Interviewer: The target is an arsenate reductase from Flavobacteriaceae, or possibly one domain of it, and the design is an 89-residue minibinder.

The target sequence is: MKKVLYLSTCNTCKRILSEVNTEGFELQDTKKTPASKEDIELLRQHVDSYEALINRRAQLWQKRGLKNQDLSEEDYKALLLEHYSFIKRPIFIDGNQVFIGNSKKVVEALKVHLGE

The starting binder is: GSEEEENAIHHYDDVYENVEPDPEKDKVFENVAKVMNGEQVNLSEEEKEKILRIFKETAEEFAKEEGSEEAEERAKKLIAYVERKFAQQ

The two are predicted to dock like this:
Amino acid sequence: MKKVLYLSTCNTCKRILSEVNTEGFELQDTKKTPASKEDIELLRQHVDSYEALINRRAQLWQKRGLKNQDLSEEDYKALLLEHYSFIKRPIFIDGNQVFIGNSKKVVEALKVHLGE
Amino acid sequence: GSEEEENAIHHYDDVYENVEPDPEKDKVFENVAKVMNGEQVNLSEEEKEKILRIFKETAEEFAKEEGSEEAEERAKKLIAYVERKFAQQ
Repeated sequence: MKKVLYLSTCNTCKRILSEVNTEGFELQDTKKTPASKEDIELLRQHVDSYEALINRRAQLWQKRGLKNQDLSEEDYKALLLEHYSFIKRPIFIDGNQVFIGNSKKVVEALKVHLGE
Repeated sequence: GSEEEENAIHHYDDVYENVEPDPEKDKVFENVAKVMNGEQVNLSEEEKEKILRIFKETAEEFAKEEGSEEAEERAKKLIAYVERKFAQQ
């Protein structure tokens, strides 16, 4: 599978997409087509928890008051499915390799993987 | 929400995603989010002024890194929206 989960209103996503070769990748705008249960379950196999996929900096996270709640893994999975702003972005899936988020270290690893 | 509100939320998220981990900036962004959300913040006028200053500087720095006229305009709109919300406190 070669897929990118991104957000079209995220300029950071657009910049990263412009810096790498996305040929052969399905580009999925999570605002139009939210991450599926299957996508989230696949990603879960590459991280230690559903919590690791959560974007805690999102304004909606603040609005919901979630940082002060004792959330279960099932709760985090439900949140990831509820709204596109709750998942970290972008996410590149290339077979058994996943690259999650926009940190400098992750983007550097992505570029090495894609043969920048 | 309104189109203006939705755009402000998206741009807030984009700016904050590019901030290096920093407890002071995390507190700034947390308070900005509360005010954008319509919550009252129990802060002194001096504390509110400091929060606005740091938020504005951060949004402007991000716009400069993007380096386009569109980026500057988005930053101006976001800052104005946040300033208006603080004035409504």

Where do they meet?

Designer: The site includes the target's T9 to R15 stretch, R57 to K67, and K31, Y84, R89 and N102. It is polar and rich in lysine and arginine, and the binder faces it mainly with helices 1 and 2. All structures and outcomes here are computed, not measured. Each round is compared with the parent, the best design so far.

Interviewer: We begin with Y to V at position 16. In helix 1, Y16 lies against the target's R57 and hydrogen bonds to it through the backbone. Is the variant better, worse or the same?

Designer: Worse, by prediction, with no reliable bound pose. Valine keeps the backbone atoms but probably cannot replace a ring resting against arginine.

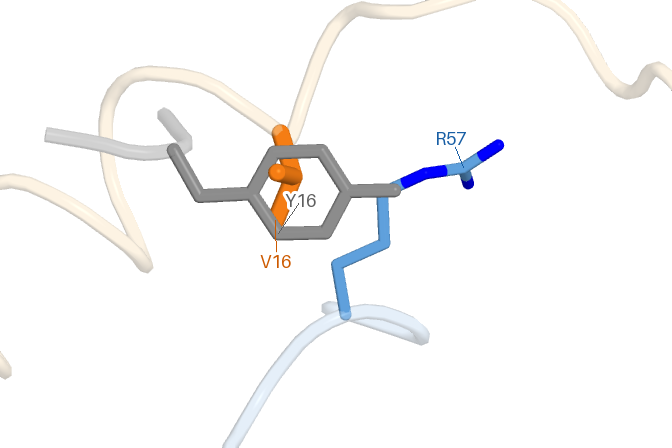
Y to V at position 16 near R57, with the old side chain gray, the new one orange and target residues blue. Only one of the repeated predictions is pictured each time, with dashes for its possible hydrogen bonds; some don't hold up in repeat predictions, and the text doesn't count them.

Interviewer: Next is E to K at position 30, in helix 2, where E30 forms a salt bridge with the target's K67. Does that weaken or strengthen association?

Designer: It is predicted to weaken it, and the binder's placement becomes uncertain. The reversal likely turns attraction into repulsion.

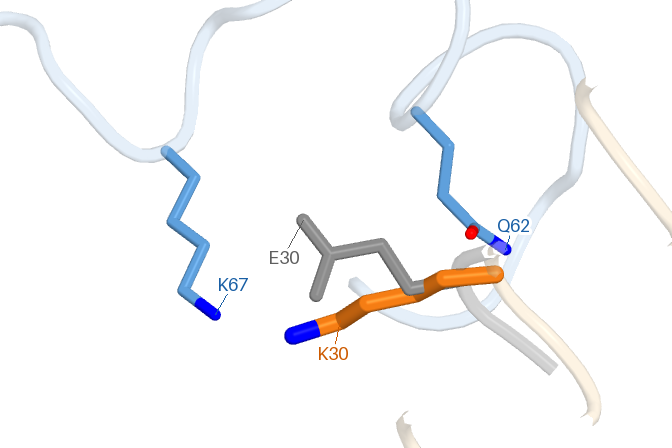
E to K at position 30, with the target's Q62 and K67.

Interviewer: This round combines N to Q at position 7 with E to L at position 66. N7, in helix 1, has no consistent target contact, and E66, in helix 3, grazes the target's N11. Is it an improvement?

Designer: Yes, a predicted improvement, so both are carried forward. L66 packs against N11 while Q7 stays uninvolved, although the binder's D14 and N18 each lose a hydrogen bond to the target's T12. The leucine packing may help, but neither replacement appears alone.

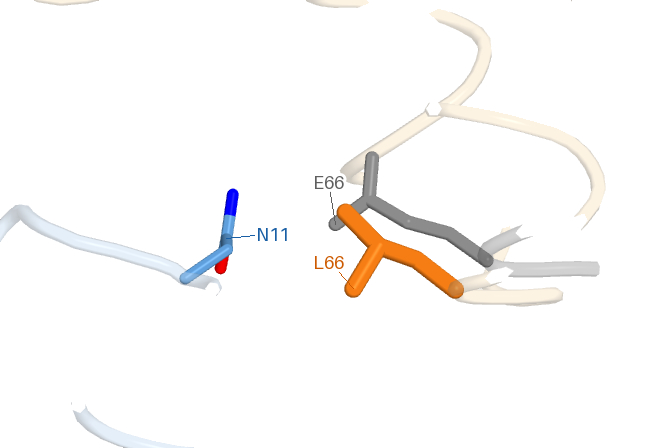
E to L at position 66, beside the target's N11.

Interviewer: Take A to K at position 33. In helix 2, A33 touches the target's Q62 and makes a backbone hydrogen bond to Q59. Does this weaken the interaction?

Designer: Yes, greatly, in the prediction, and no convincing complex emerges. A long, charged side chain probably cannot fit where the helix comes so close.

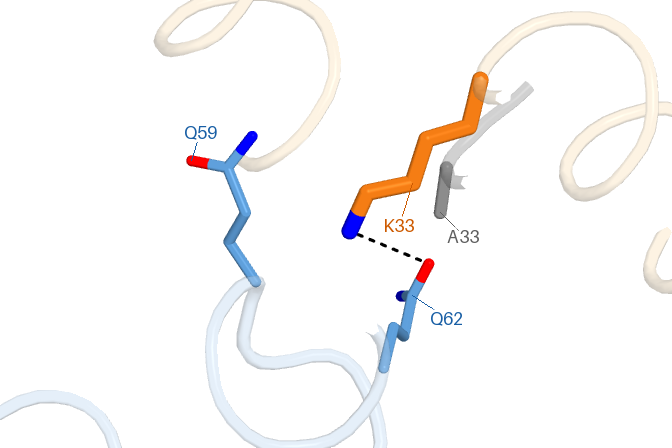
A to K at position 33, with the target's Q59 and Q62.

Interviewer: What about Y to L at position 12? This helix 1 tyrosine rests on the target's Q59 and hydrogen bonds to Q62. Is the variant a weaker or stronger partner?

Designer: Much weaker, it is predicted, with no dependable pose. Leucine lacks both the flat ring and the hydroxyl, which plausibly suit those glutamines.

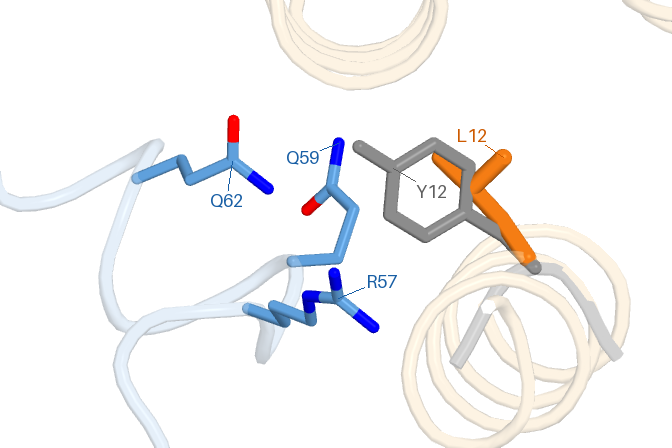
Y to L at position 12, overlaid on the parent's pose, with the target's R57, Q59 and Q62.

Interviewer: Now E to M at position 17, in helix 1. E17 has a salt bridge with the target's R89 and a backbone hydrogen bond to N102. Does the replacement reduce affinity?

Designer: No, predicted affinity rises sharply, and this becomes the parent. M17 keeps the backbone bond and nestles among the target's C10, T12, R89 and N102, while the binder's D14 and N18 regain their bonds to T12. Filling this spot with a flexible, nonpolar chain seems worth more than the salt bridge.

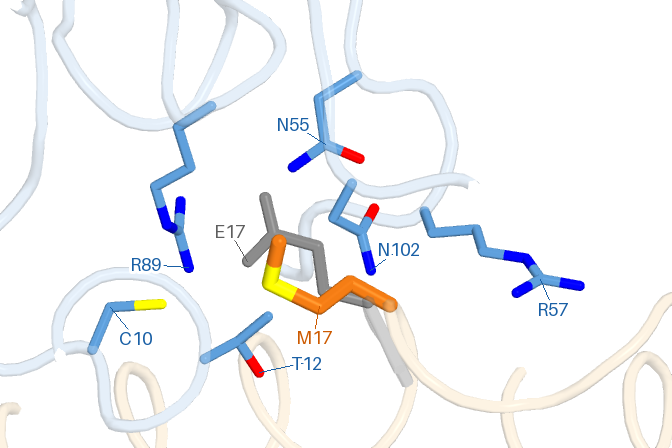
E to M at position 17, among the target's C10, T12, N55, R57, R89 and N102.

Interviewer: Then come E to R at position 6 and M to E at position 36. E6, in helix 1, pairs with the target's K31, and M36, in helix 2, brushes Q59. Better, worse or the same?

Designer: Far worse, as modelled. E36 gains a salt bridge to the target's K63, but R6 puts positive charge beside K31, and the binder's Y12 and A33 lose their hydrogen bonds to the target. Repulsion may contribute, though the two replacements cannot be separated.

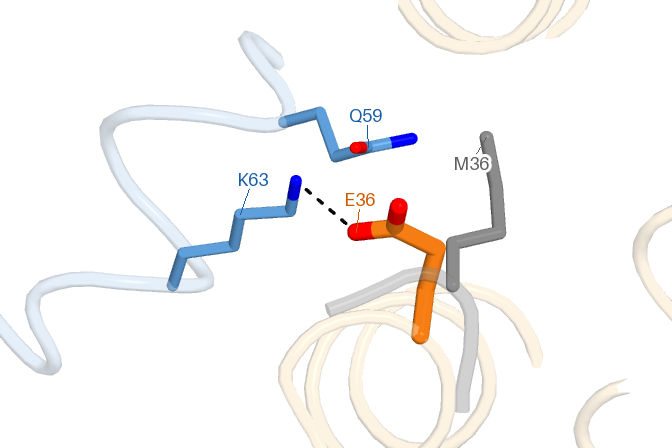
M to E at position 36, with the target's Q59 and K63.

Interviewer: Consider V to I at position 19, a loop residue whose backbone bonds to the target's R57. Does association weaken or strengthen?

Designer: Neither, by prediction, so the parent stays. I19 keeps that bond, which presumably depends little on an extra side-chain carbon.

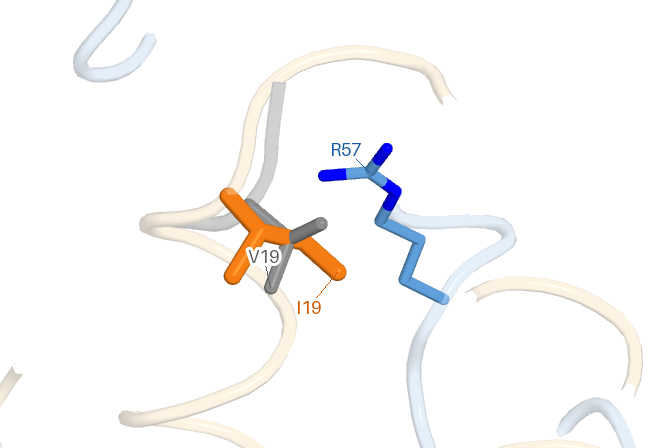
V to I at position 19, beside the target's R57.

Interviewer: Here is A to T at position 33, where the alanine now packs against both Q59 and Q62 of the target. Is that an improvement?

Designer: No, it is a large predicted step backward. T33 hydrogen bonds to Q62 but loses Q59, and the binder's Y12 and D13 lose contacts too. Together with the lysine result, this suggests that even modest bulk disturbs the fit.

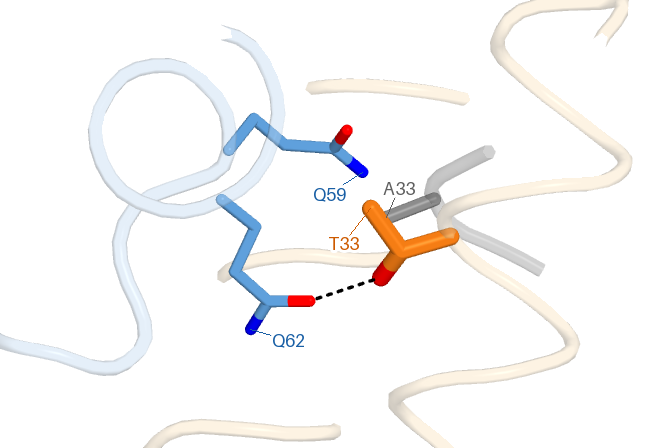
A to T at position 33, with the target's Q59 and Q62.

Interviewer: In helix 4, A71 just reaches the target's N11. Does A to K at position 71 weaken the interaction?

Designer: Yes, the modelled interaction weakens. K71 approaches the target's K14, and despite new contacts elsewhere, the binder's D14 and N18 lose their bonds to T12. Repulsion between the lysines may shift the binder.

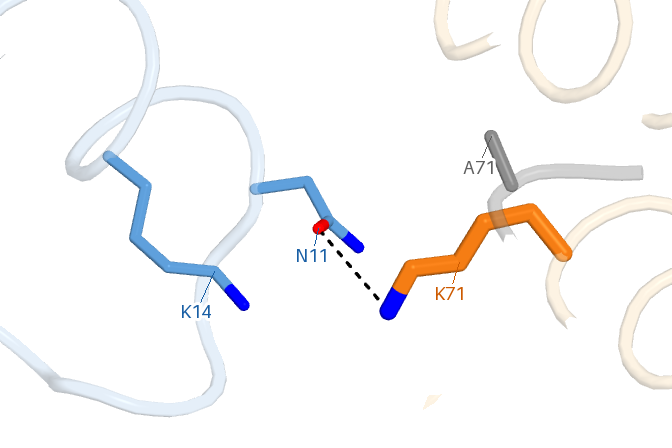
A to K at position 71, with the target's N11 and K14.

Interviewer: This round pairs F to L at position 29 with E to I at position 70. F29, in helix 2, skims the target's Q62, and E70, in helix 4, has no lasting contact. A weaker or stronger partner?

Designer: Much weaker in the prediction, without a trustworthy pose. Such sparse contacts don't explain it. F29 might support the binder's fold, but either replacement could be responsible.

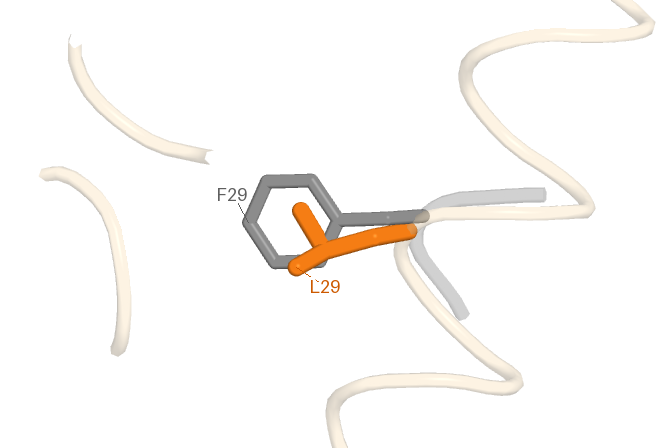
F to L at position 29, overlaid on the parent's pose, with no target residue close enough to draw.

Interviewer: D13, in helix 1, sits against the target's A58 and hydrogen bonds to the backbone of Q59. Does D to K at position 13 reduce affinity?

Designer: Yes, expected affinity falls steeply, and the pose becomes unreliable. Aspartate can accept a hydrogen bond from a backbone NH. Lysine cannot, and its length and charge probably suit this basic surface poorly.

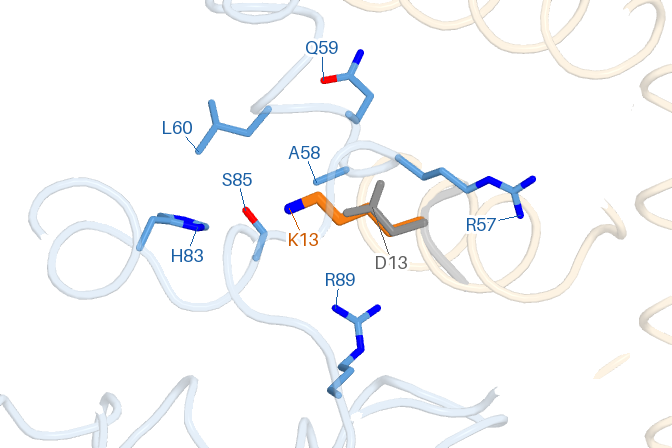
D to K at position 13, overlaid on the parent's pose, with the target's R57, A58, Q59, L60, H83, S85 and R89.

Interviewer: Next is E to G at position 65, in helix 3, where E65 lightly touches the target's R15. Better, worse or the same?

Designer: About the same, as computed, and the parent stays. G65 has no regular target contact, so the glutamate's touch apparently adds little.

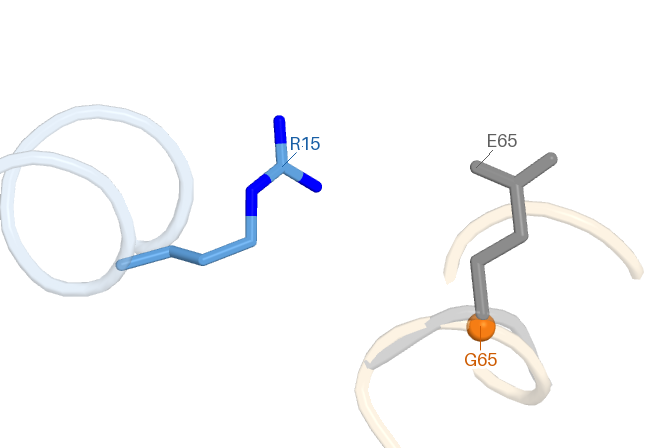
E to G at position 65, near the target's R15.

Interviewer: Also in helix 3, F62 grazes the target's T12 and R15. Does F to Q at position 62 weaken or strengthen association?

Designer: It is predicted to weaken it greatly. The new glutamine makes no steady contact, the binder's L66 leaves R15, and Y12 loses its hydrogen bond across the interface. The ring may hold the binder's helices in position, which would matter more than its direct contacts.

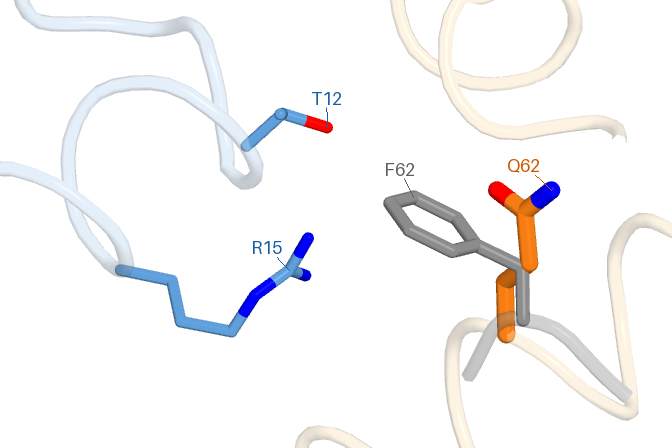
F to Q at position 62, with the target's T12 and R15.

Interviewer: Now H to E at position 10. In helix 1, H10 hydrogen bonds to the target's T9 and Y84 and packs against them and K31. Is this an improvement?

Designer: Yes, the prediction improves, and this is the new parent. E10 keeps both hydrogen bonds and adds a salt bridge to K31. It likely gains by matching the nearby charge while still serving the same polar partners.

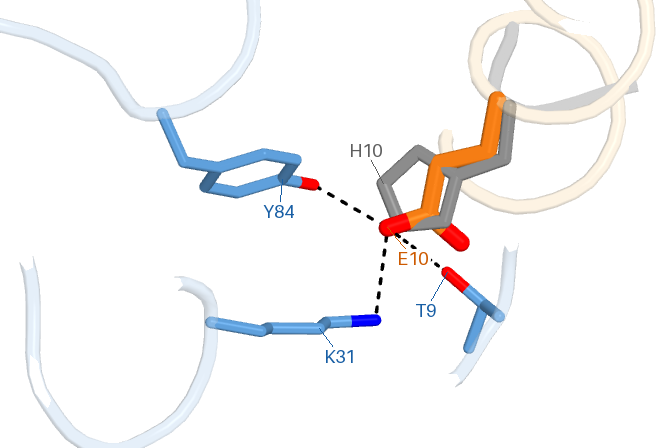
H to E at position 10, with the target's T9, K31 and Y84.

Interviewer: E to G at position 65 returns on this parent, where E65 still brushes the target's R15. Does it weaken the interaction?

Designer: No, the modelled interaction is essentially unaffected, and the replacement is not kept. G65 only skims R15, again suggesting a peripheral position.

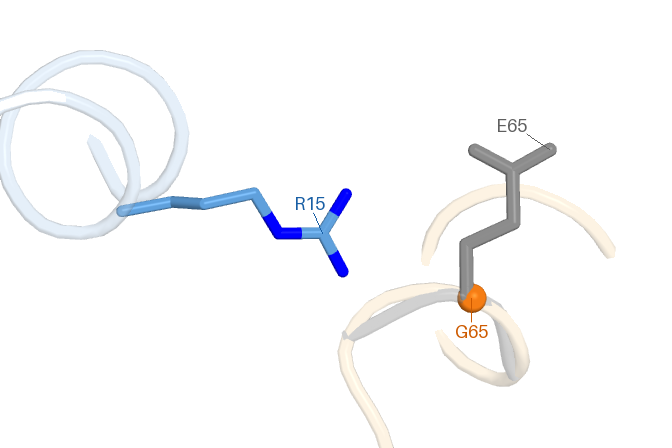
E to G at position 65, with the target's R15.

Interviewer: D14, in helix 1, packs against the target's C10 and N11 and hydrogen bonds to the backbone of N11 and T12, as well as T12's side chain. With D to S at position 14, is the binder a weaker or stronger partner?

Designer: Weaker, the prediction says. S14 keeps C10 and the N11 backbone bond but loses T12, as does the binder's N18. A short hydroxyl probably cannot span the groups that a carboxylate can.

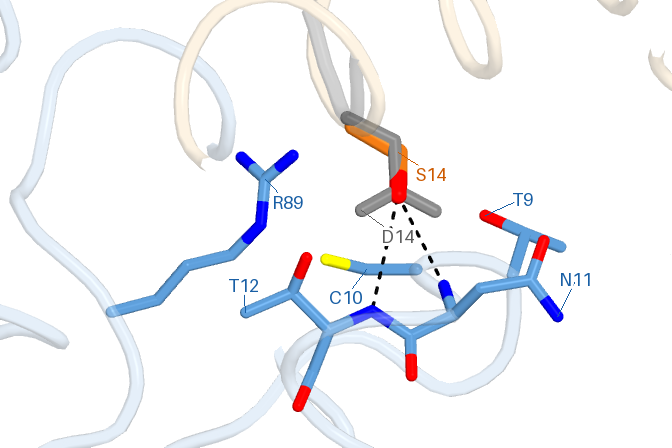
D to S at position 14, with the target's T9, C10, N11, T12 and R89.

Interviewer: This round joins D to N at position 14 with Y to W at position 16. D14 holds the target's C10 to T12, and Y16 lies against R57. Does the pair reduce affinity?

Designer: Yes, computed affinity drops. W16 keeps R57 and also reaches the target's Q62, while N14 trades the N11 and T12 bonds for ones to R89 and the backbone of T9. That trade may be costly, but tryptophan's share is unknown.

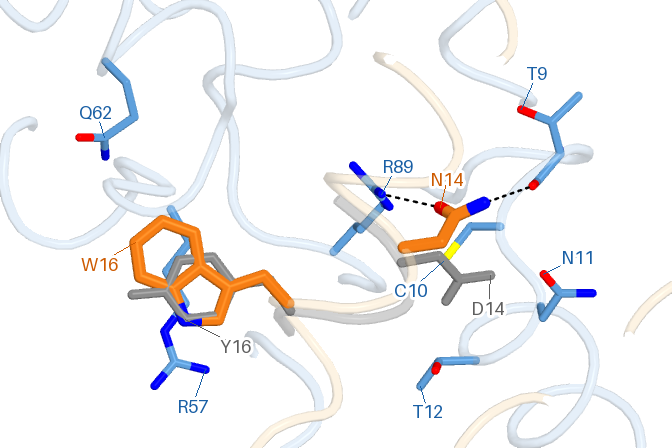
D to N at position 14 and Y to W at position 16, with the target's T9, C10, N11, T12, R57, Q62 and R89.

Interviewer: And D to V at position 14, replacing that same aspartate bonded to the target's N11 and T12: better, worse or the same?

Designer: Far worse, by prediction. V14 merely grazes the target's T9, and the binder's E6, E10 and Y12 also lose polar contacts. Valine's side chain cannot hydrogen bond, and all the variants here are consistent with a need for the carboxylate.

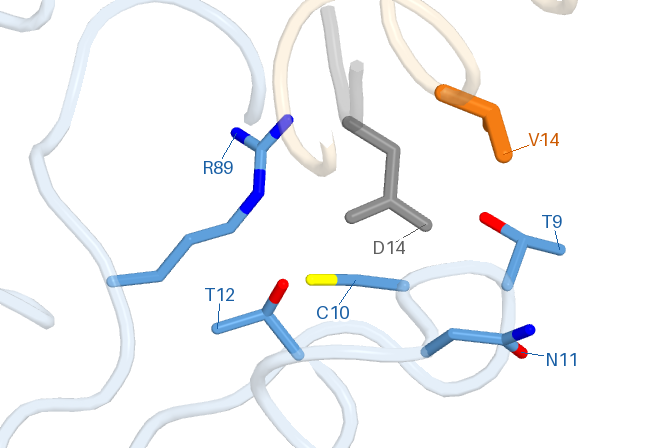
D to V at position 14, with the target's T9, C10, N11, T12 and R89.

Interviewer: Which design comes out best overall?

Designer: The one carrying N to Q at position 7, H to E at position 10, E to M at position 17 and E to L at position 66. It is predicted to bind far better than the start, with a confidently modelled interface.

Its sequence is: GSEEEEQAIEHYDDVYMNVEPDPEKDKVFENVAKVMNGEQVNLSEEEKEKILRIFKETAEEFAKELGSEEAEERAKKLIAYVERKFAQQ

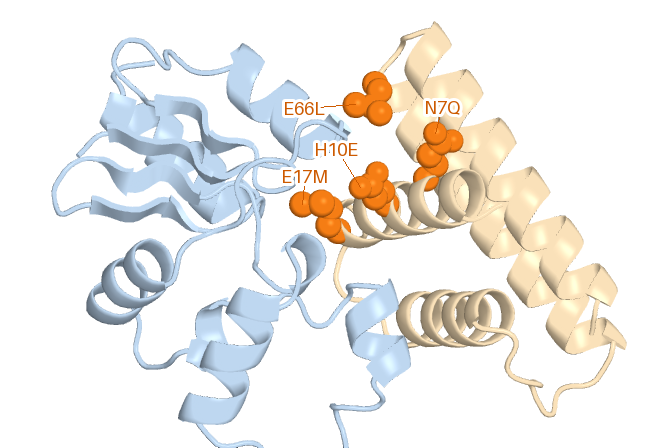
The final complex, with the target pale blue, the binder pale orange and the side chains that differ from the start as orange spheres.

Interviewer: So what does this target want from a binder?

Designer: The predictions favor an interface carried by helix 1. They prefer aspartates at binder positions 13 and 14 to bond with the target's backbone, glutamate at 10 facing K31, tyrosines at 12 and 16 against Q59 and R57, and methionine at 17 packed between C10 and R89. Elsewhere they favor a small alanine at 33 and phenylalanine at 62. Glutamate at 6 and leucine at 66 look suitable, though each changes only as part of a pair, while 19 and 65 tolerate the replacements tried.

They disfavor added positive charge near this basic surface, extra bulk at 33, and giving up the aromatic rings at 12, 16 and 62. A new salt bridge or hydrogen bond does not guarantee a predicted gain, especially when established contacts are lost along the way.